# An antibody Fv against a LAMTOR5 loop and helix

A glutamine stands out at this site, set in a loop beside an aspartate, with a helical stretch nearby. Our target is late endosomal/lysosomal adaptor and MAPK and MTOR activator 5 from Pezizales, or possibly one domain of it. Every structure and binding effect we discuss is computed rather than measured.

Target: MDPSAITRFLDGVMASPSVSGAILINAQDGLCLGATGKAREDDAPQLLVASRKACDQDGVGCVQIRGGKVSLQLGEKVLVGVFKDV

Starting antibody: VH: QVQLVQSGAEVKKPGSSVKVSCKVSGGSISSVVVNWVRQAPGQGLEWMGRIDIDSGDTNYAQKFQGRVTITADESTSTAYMELSSLRSEDTAVYYCARWDLRILFYIWGQGTMVTVSS VL: DIQMTQSPSSLSASVGDRVTITCQASQDLFGNLNWYQHKPGKAPNLLISDADTLHTGVPSRFSGSGSGTHFTFTISSLQPEDIATYYCQHLDSKGRLTFGQGTKLEIK

Antibody residues are marked VH or VL and numbered sequentially along each chain; unmarked residues are the target's. Each round alters the template, the best design so far.

## Round 1: VH Leu104Glu and VL Phe30Tyr

Q: How do VH Leu104Glu and VL Phe30Tyr affect the bound state?

A: It is predicted to be greatly destabilised, so we keep the template. VH Leu104 rests against Arg52, whereas glutamate, despite its complementary charge, finds no steady partner. VL Tyr30 meets Gln46 as phenylalanine does. The pose shifts, and VH Asp100 and VH Leu101 lose Gln28.

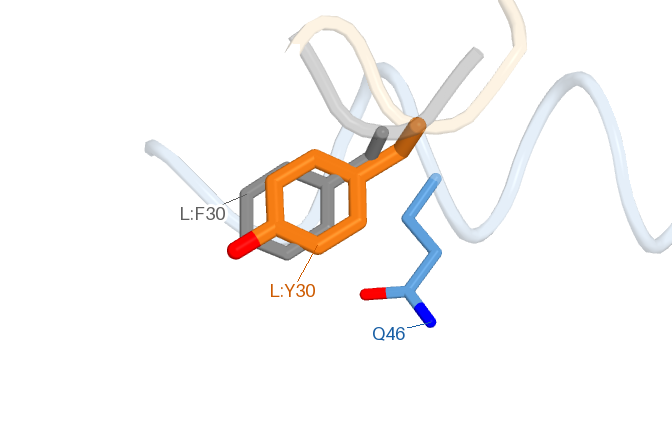
VL Phe30Tyr beside Gln46, with the old side chain gray, the new one orange and target residues blue. The close-ups each come from a single predicted structure, whose polar contacts are dashed; the discussion ignores those that don't recur across predictions.

## Round 2: VH Asp57Ser and VL Asn32Ala

Q: Is the variant with VH Asp57Ser and VL Asn32Ala predicted to bind more strongly?

A: Yes, it appears to, and it becomes the template. Neither residue at VH 57 holds a steady contact. VL Asn32 packs against Pro45 and Val49, which alanine only grazes. Removing a polar amide from this nonpolar patch may help, but the contacts do not establish a cause.

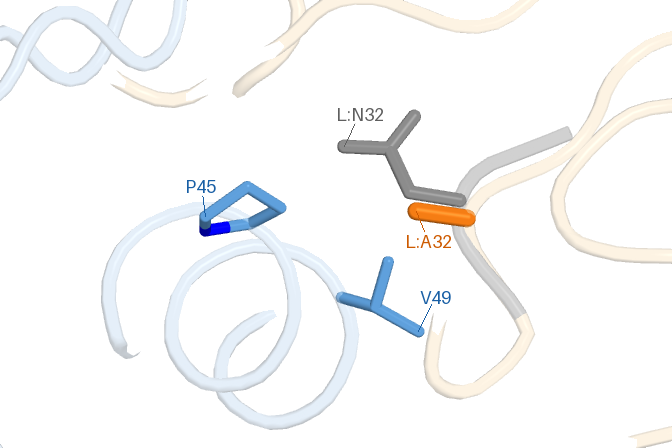
VL Asn32Ala with Pro45 and Val49.

## Round 3: VH Val32Pro and VL Phe30Leu

Q: How would VH Val32Pro and VL Phe30Leu change engagement with the target?

A: They sharply weaken predicted engagement, and we discard them. In the template, VH Val32 hydrogen-bonds to Gln28 through its backbone and VL Phe30 lies against Gln46. The variant has no reliable pose. Proline, rigid and lacking a backbone NH, could disturb that bond, though leucine may also contribute.

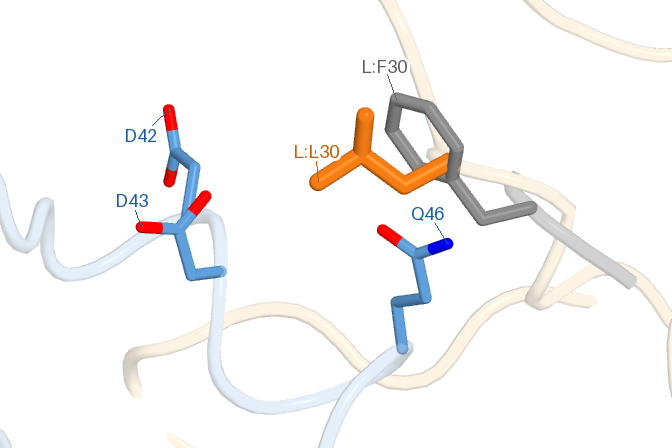
VL Phe30Leu near Asp42, Asp43 and Gln46.

## Round 4: VH Asp100Asn and VL Gly95Arg

Q: What is the predicted effect of VH Asp100Asn and VL Gly95Arg?

A: Negative, so the template stands. VH 100 stays against Gln28. Where VL Gly95 brushes Leu31, arginine packs on Leu31 and Asp29 and forms a salt bridge with the latter. However, VH Ser30 and VH Val32 lose their hydrogen bonds to Gln28, and VH Asp52 loses its bond to Asn26. One new bridge may not repay that disruption.

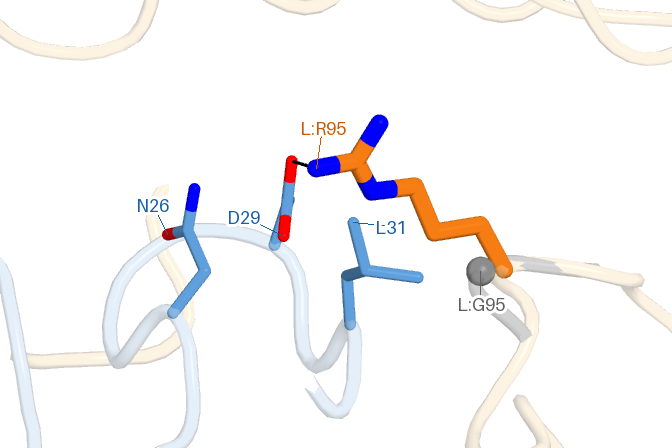
VL Gly95Arg with Asn26, Asp29 and Leu31.

## Round 5: VH Ser31Leu and VH Val33Ile

Q: Do VH Ser31Leu and VH Val33Ile give the better predicted binder?

A: No, a far worse one, which we set aside. VH Ser31 skims Gln28 and VH Val33 sits against Asp29. With both enlarged, the model cannot place the antibody confidently, perhaps because CDR-H1 has little room here.

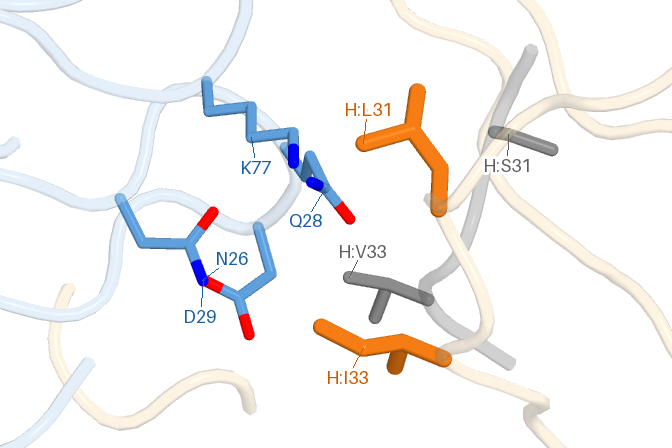
VH Ser31Leu and VH Val33Ile near Asn26, Gln28, Asp29 and Lys77.

## Round 6: VH Arg102Asn and VL Ser93Asn

Q: What do VH Arg102Asn and VL Ser93Asn do to the bound state?

A: They severely destabilise it in the model, and neither is kept. VH Arg102 hydrogen-bonds to the backbones of Ala27 and Glu76. VL Ser93 pairs backbones with Cys32, bonds to Asp42 and touches Pro45. No trustworthy pose remains to tell us which change matters more.

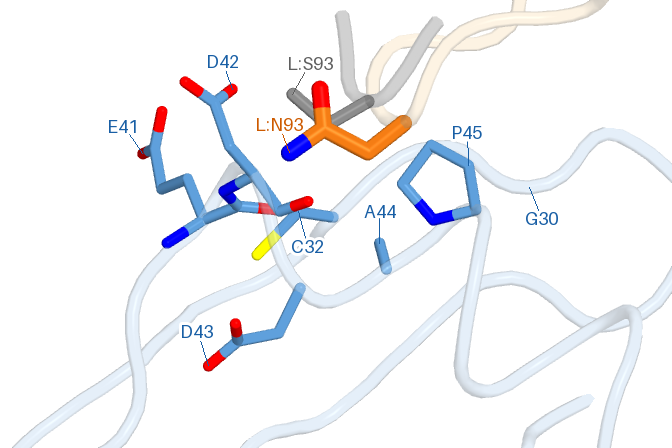
VL Ser93Asn, laid onto the earlier pose, near Cys32, Asp42 and Pro45.

## Round 7: VH Asp100Thr and VH Leu101Phe

Q: Should we expect stronger binding from VH Asp100Thr and VH Leu101Phe?

A: No, predicted binding is weaker, and the template stays. Threonine gives up VH Asp100's contact with Gln28. VH Leu101 pairs backbones with Gln28 and packs on Gln28, Asp29 and Leu48; phenylalanine instead meets Ala27, Leu48, Arg52 and Leu74. Hydrogen bonds to Asn26 and Ala27 also disappear, so the ring's packing may come at the loop's expense.

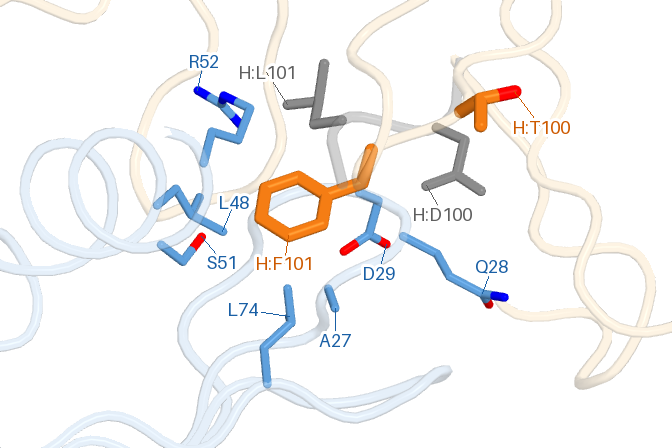
VH Asp100Thr and VH Leu101Phe among Ala27, Gln28, Leu48, Arg52 and Leu74.

## Round 8: VH Val32Ser and VH Leu104Ile

Q: How does engagement respond to VH Val32Ser and VH Leu104Ile?

A: Predicted engagement is about unchanged, so we retain the template. Serine keeps valine's backbone bond to Gln28 and adds hydrogen bonds to Gln28 and Lys77, while VH Ser30 loses its own to Gln28, possibly an even trade. Isoleucine rests on Arg52 as leucine does.

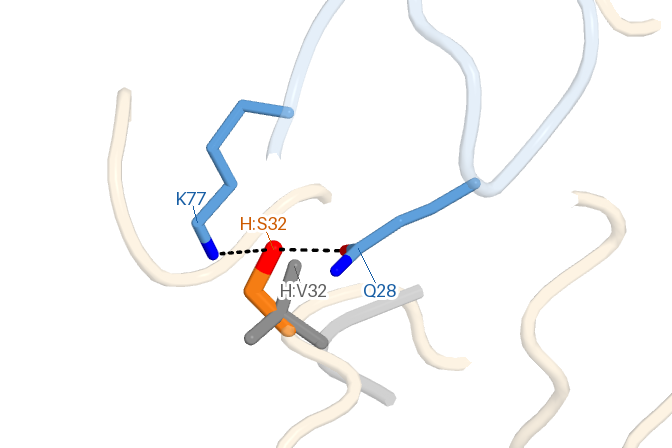
VH Val32Ser with Gln28 and Lys77.

## Round 9: VH Asp100His and VH Leu101Tyr

Q: What verdict describes the predicted effect of VH Asp100His and VH Leu101Tyr?

A: Negative; neither goes forward. Histidine loses the contact with Gln28, and tyrosine leaves leucine's partners for Glu76. VH Val33 gains a hold on Gln28, but VH Ser30 loses one and VH Arg102 releases Ala27. These larger residues seem to rearrange the interface without sufficient return.

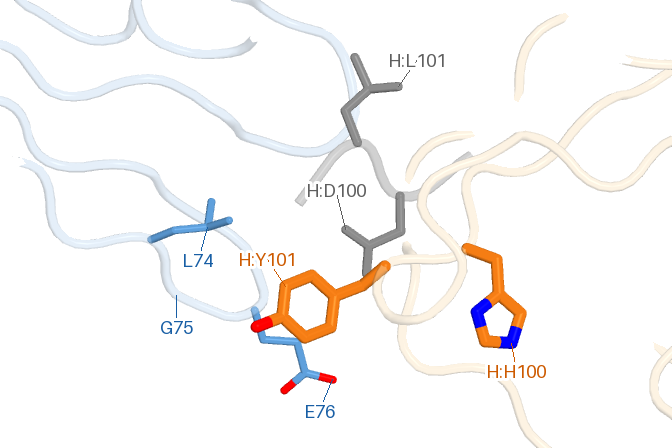
VH Asp100His and VH Leu101Tyr near Leu74, Gly75 and Glu76, with the old binder laid onto the new pose.

## Round 10: VL Gly95Ala

Q: Is VL Gly95Ala predicted to be the better binder?

A: Yes, predicted better, and it is our new template. Glycine scarcely reaches Leu31, while alanine in this CDR-L3 position packs against both Leu31 and Asp29. VH Val33 also gains Gln28, although VH Asp52 nears the like-charged Asp29. A methyl group plausibly fills a small gap without the disruption seen in the arginine variant.

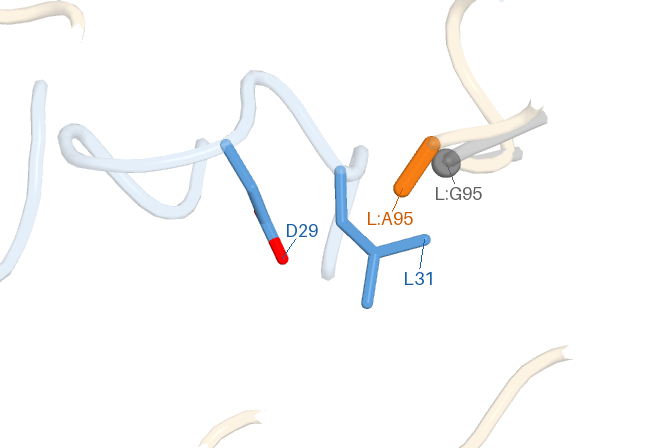
VL Gly95Ala with Asp29 and Leu31.

## Round 11: VH Ser31Gly and VL Ala32Ile

Q: How would you describe the bound state with VH Ser31Gly and VL Ala32Ile?

A: It is predicted to be destabilised, so both are dropped. Glycine turns a glancing contact with Gln28 into a backbone hydrogen bond, and VH Val33 gains one too, but VH Ser30 and VH Val32 lose theirs. Isoleucine presses on Pro45 and Val49, which alanine barely reaches. Either crowding or a looser CDR-H1 could be responsible.

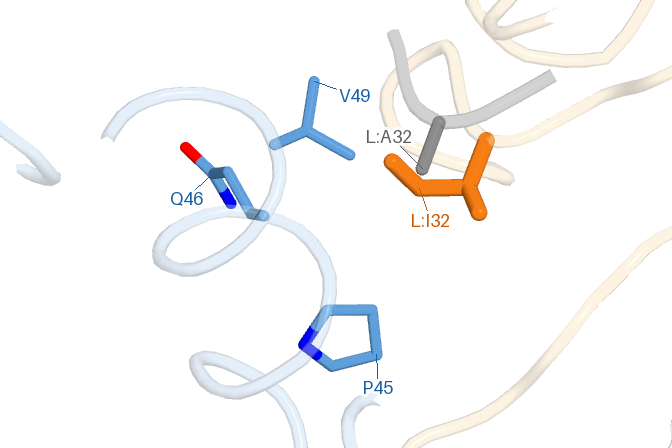
VL Ala32Ile with Pro45, Gln46 and Val49.

## Round 12: VH Arg50Phe and VH Arg102Ala

Q: Is binding predicted to tighten with VH Arg50Phe and VH Arg102Ala?

A: No, it appears far weaker, and the template holds. Phenylalanine cannot reproduce VH Arg50's salt bridge to Asp29, and alanine lacks VH Arg102's reach across Ala27, Leu74 and Glu76. The pose becomes uncertain, and we cannot apportion the loss.

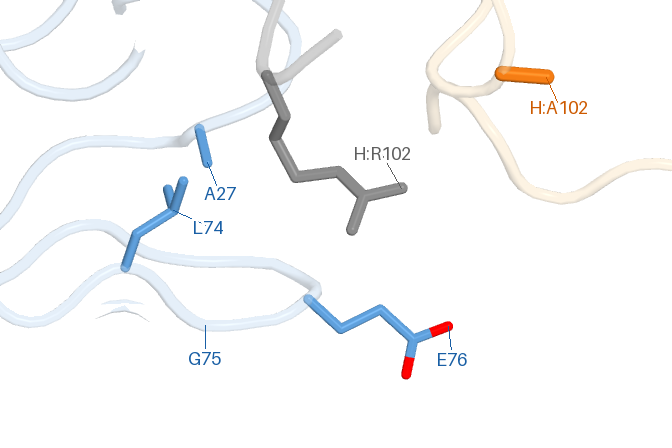
VH Arg102Ala, laid onto the earlier pose, near Ala27, Leu74, Gly75 and Glu76.

## Round 13: VH Asp100Trp and VL Leu91His

Q: What happens to engagement with VH Asp100Trp and VL Leu91His?

A: It is predicted to weaken greatly, so we reject the pair. The template's VH Asp100 and VL Leu91 lie against Gln28 and Asp29 respectively. The variant finds no dependable pose; two rings may fit poorly against this loop.

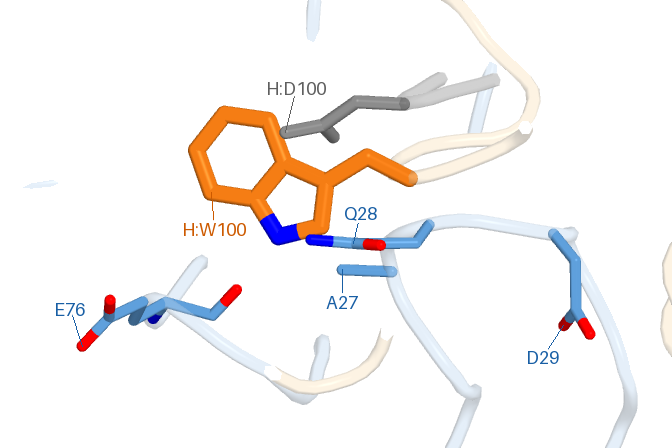
VH Asp100Trp, laid onto the earlier pose, near Ala27, Gln28, Asp29 and Glu76.

## Round 14: VH Leu101Pro and VL Leu91Trp

Q: How are VH Leu101Pro and VL Leu91Trp predicted to affect binding?

A: Positively, and both enter the template. Proline surrenders leucine's contacts with Gln28, Asp29, Leu48 and Arg52, merely brushing Glu76. VL 91 moves from Asp29 to Val49, a natural partner for tryptophan's nonpolar face. Gln28 loses VH Ser30 and VH Asp100 but gains VH Trp99 and a backbone bond from VH Val33, while VL Asp50 bonds to Lys53. The two substitutions may work together.

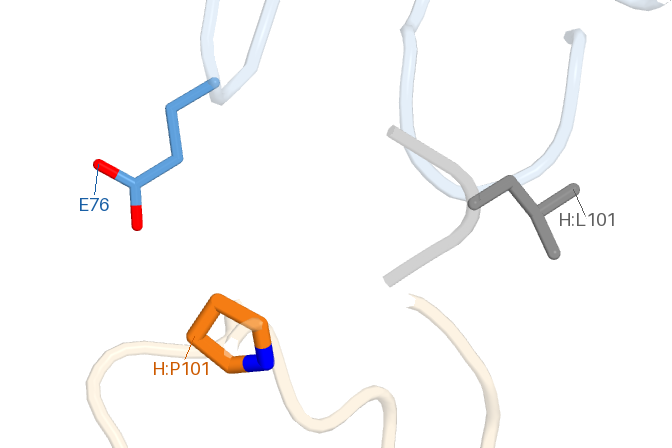
VH Leu101Pro near Glu76, with the old binder laid onto the new pose.

## Round 15: VL Ala32Tyr

Q: Does VL Ala32Tyr make the better predicted binder?

A: No, a far worse one, so alanine stays. Tyrosine packs on Pro45, Gln46 and Val49, much more than alanine touches. Yet VL Phe30 loses Gln46, and both VL Asp50 and VL Asp52 lose Lys53. The ring probably wedges its neighbours away from the helix.

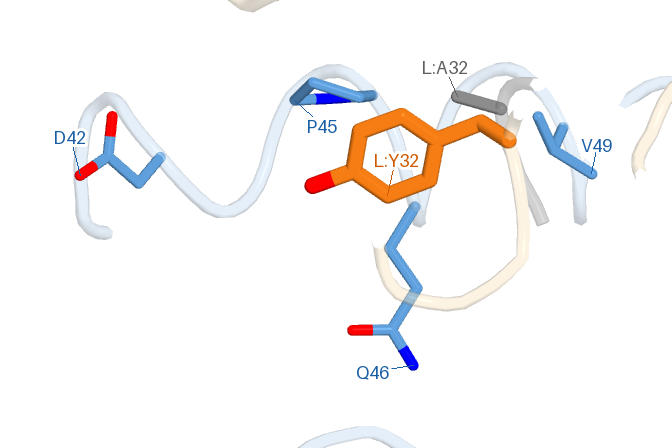
VL Ala32Tyr with Asp42, Pro45, Gln46 and Val49.

## Round 16: VH Val32Ser

Q: What is the impact of VH Val32Ser alone on the bound state?

A: It is essentially unaltered in the prediction, and valine remains. Serine preserves the backbone bond to Gln28 and adds another hydrogen bond to it. That extra bond may only offset the cost of taking the hydroxyl out of water.

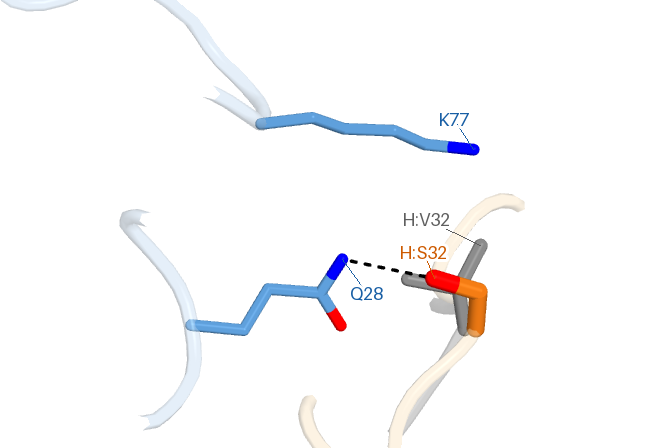
VH Val32Ser beside Gln28 and Lys77.

## Round 17: VL Trp91Leu and VL Ala95Gly

Q: Are VL Trp91Leu and VL Ala95Gly predicted to strengthen binding?

A: No, it appears much weaker, and we keep the template. Leucine leaves Val49 for Asp29 and Gly30, while glycine only skims Asp29 and Leu31, where alanine packs. VH Pro101 is still present, so it evidently cannot sustain the predicted gain without this CDR-L3 pair.

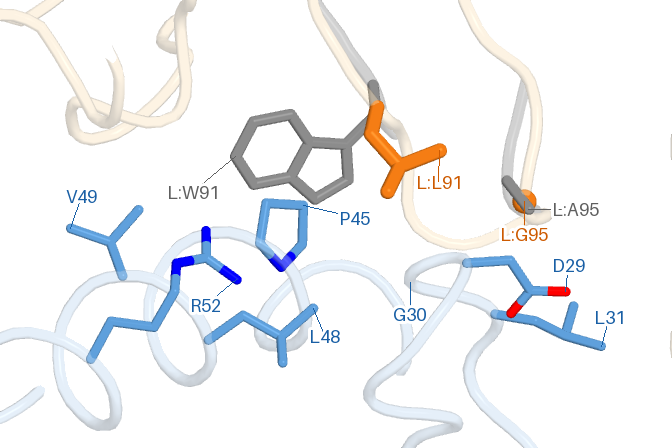
VL Trp91Leu and VL Ala95Gly among Asp29, Gly30, Leu31 and Val49.

## What the target wants

The best design comes from round 14 and carries VH Asp57Ser, VH Leu101Pro, VL Asn32Ala, VL Leu91Trp and VL Gly95Ala. It is predicted to bind far better than the start, with a confidently modelled interface.

Final antibody: VH: QVQLVQSGAEVKKPGSSVKVSCKVSGGSISSVVVNWVRQAPGQGLEWMGRIDIDSGSTNYAQKFQGRVTITADESTSTAYMELSSLRSEDTAVYYCARWDPRILFYIWGQGTMVTVSS VL: DIQMTQSPSSLSASVGDRVTITCQASQDLFGALNWYQHKPGKAPNLLISDADTLHTGVPSRFSGSGSGTHFTFTISSLQPEDIATYYCQHWDSKARLTFGQGTKLEIK

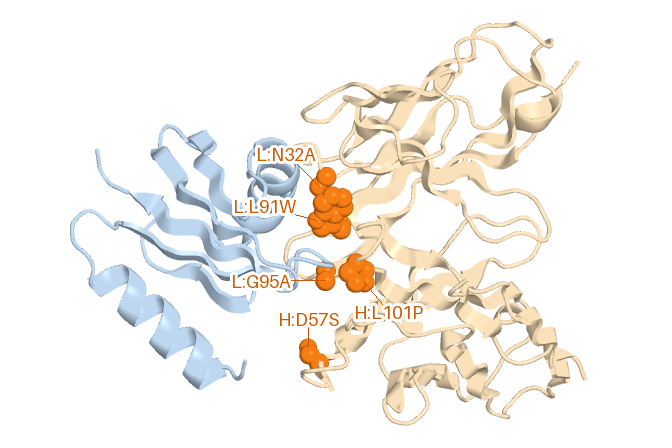
The final complex, with the target pale blue, the binder pale orange and side chains that differ from the start as orange spheres.

At the loop, the predictions favor backbone hydrogen bonds to Gln28 from VH 32, where valine and serine both serve, and from VH Val33, with VH Trp99 packed alongside. Asp29 takes a positive charge from VH Arg50, Asn26 a hydrogen bond from VH Asp52, and nearby Lys77 a negative charge from VH Asp54. A methyl at VL 95 suits Asp29 and Leu31.

Along the helical stretch, they favor VL Trp91 on Val49, tested alongside VH Pro101, with VL Phe30 on Gln46 and a small residue at VL 32. VL Asp50 and VL Asp52 complement Arg52 and Lys53, VL Lys94 complements Glu41, and VL Ser93 bonds to Cys32 and Asp42.

The clearest thing to avoid is bulk at VL 32. Paired substitutions also caution against proline at VH 32, enlarging VH 31 and VH 33, aromatic rings at VH 100 and VH 101, glutamate at VH 104, and replacing VH Arg50 or VH Arg102. Above all, the predictions favor additions that leave the surrounding hydrogen bonds and salt bridges well placed.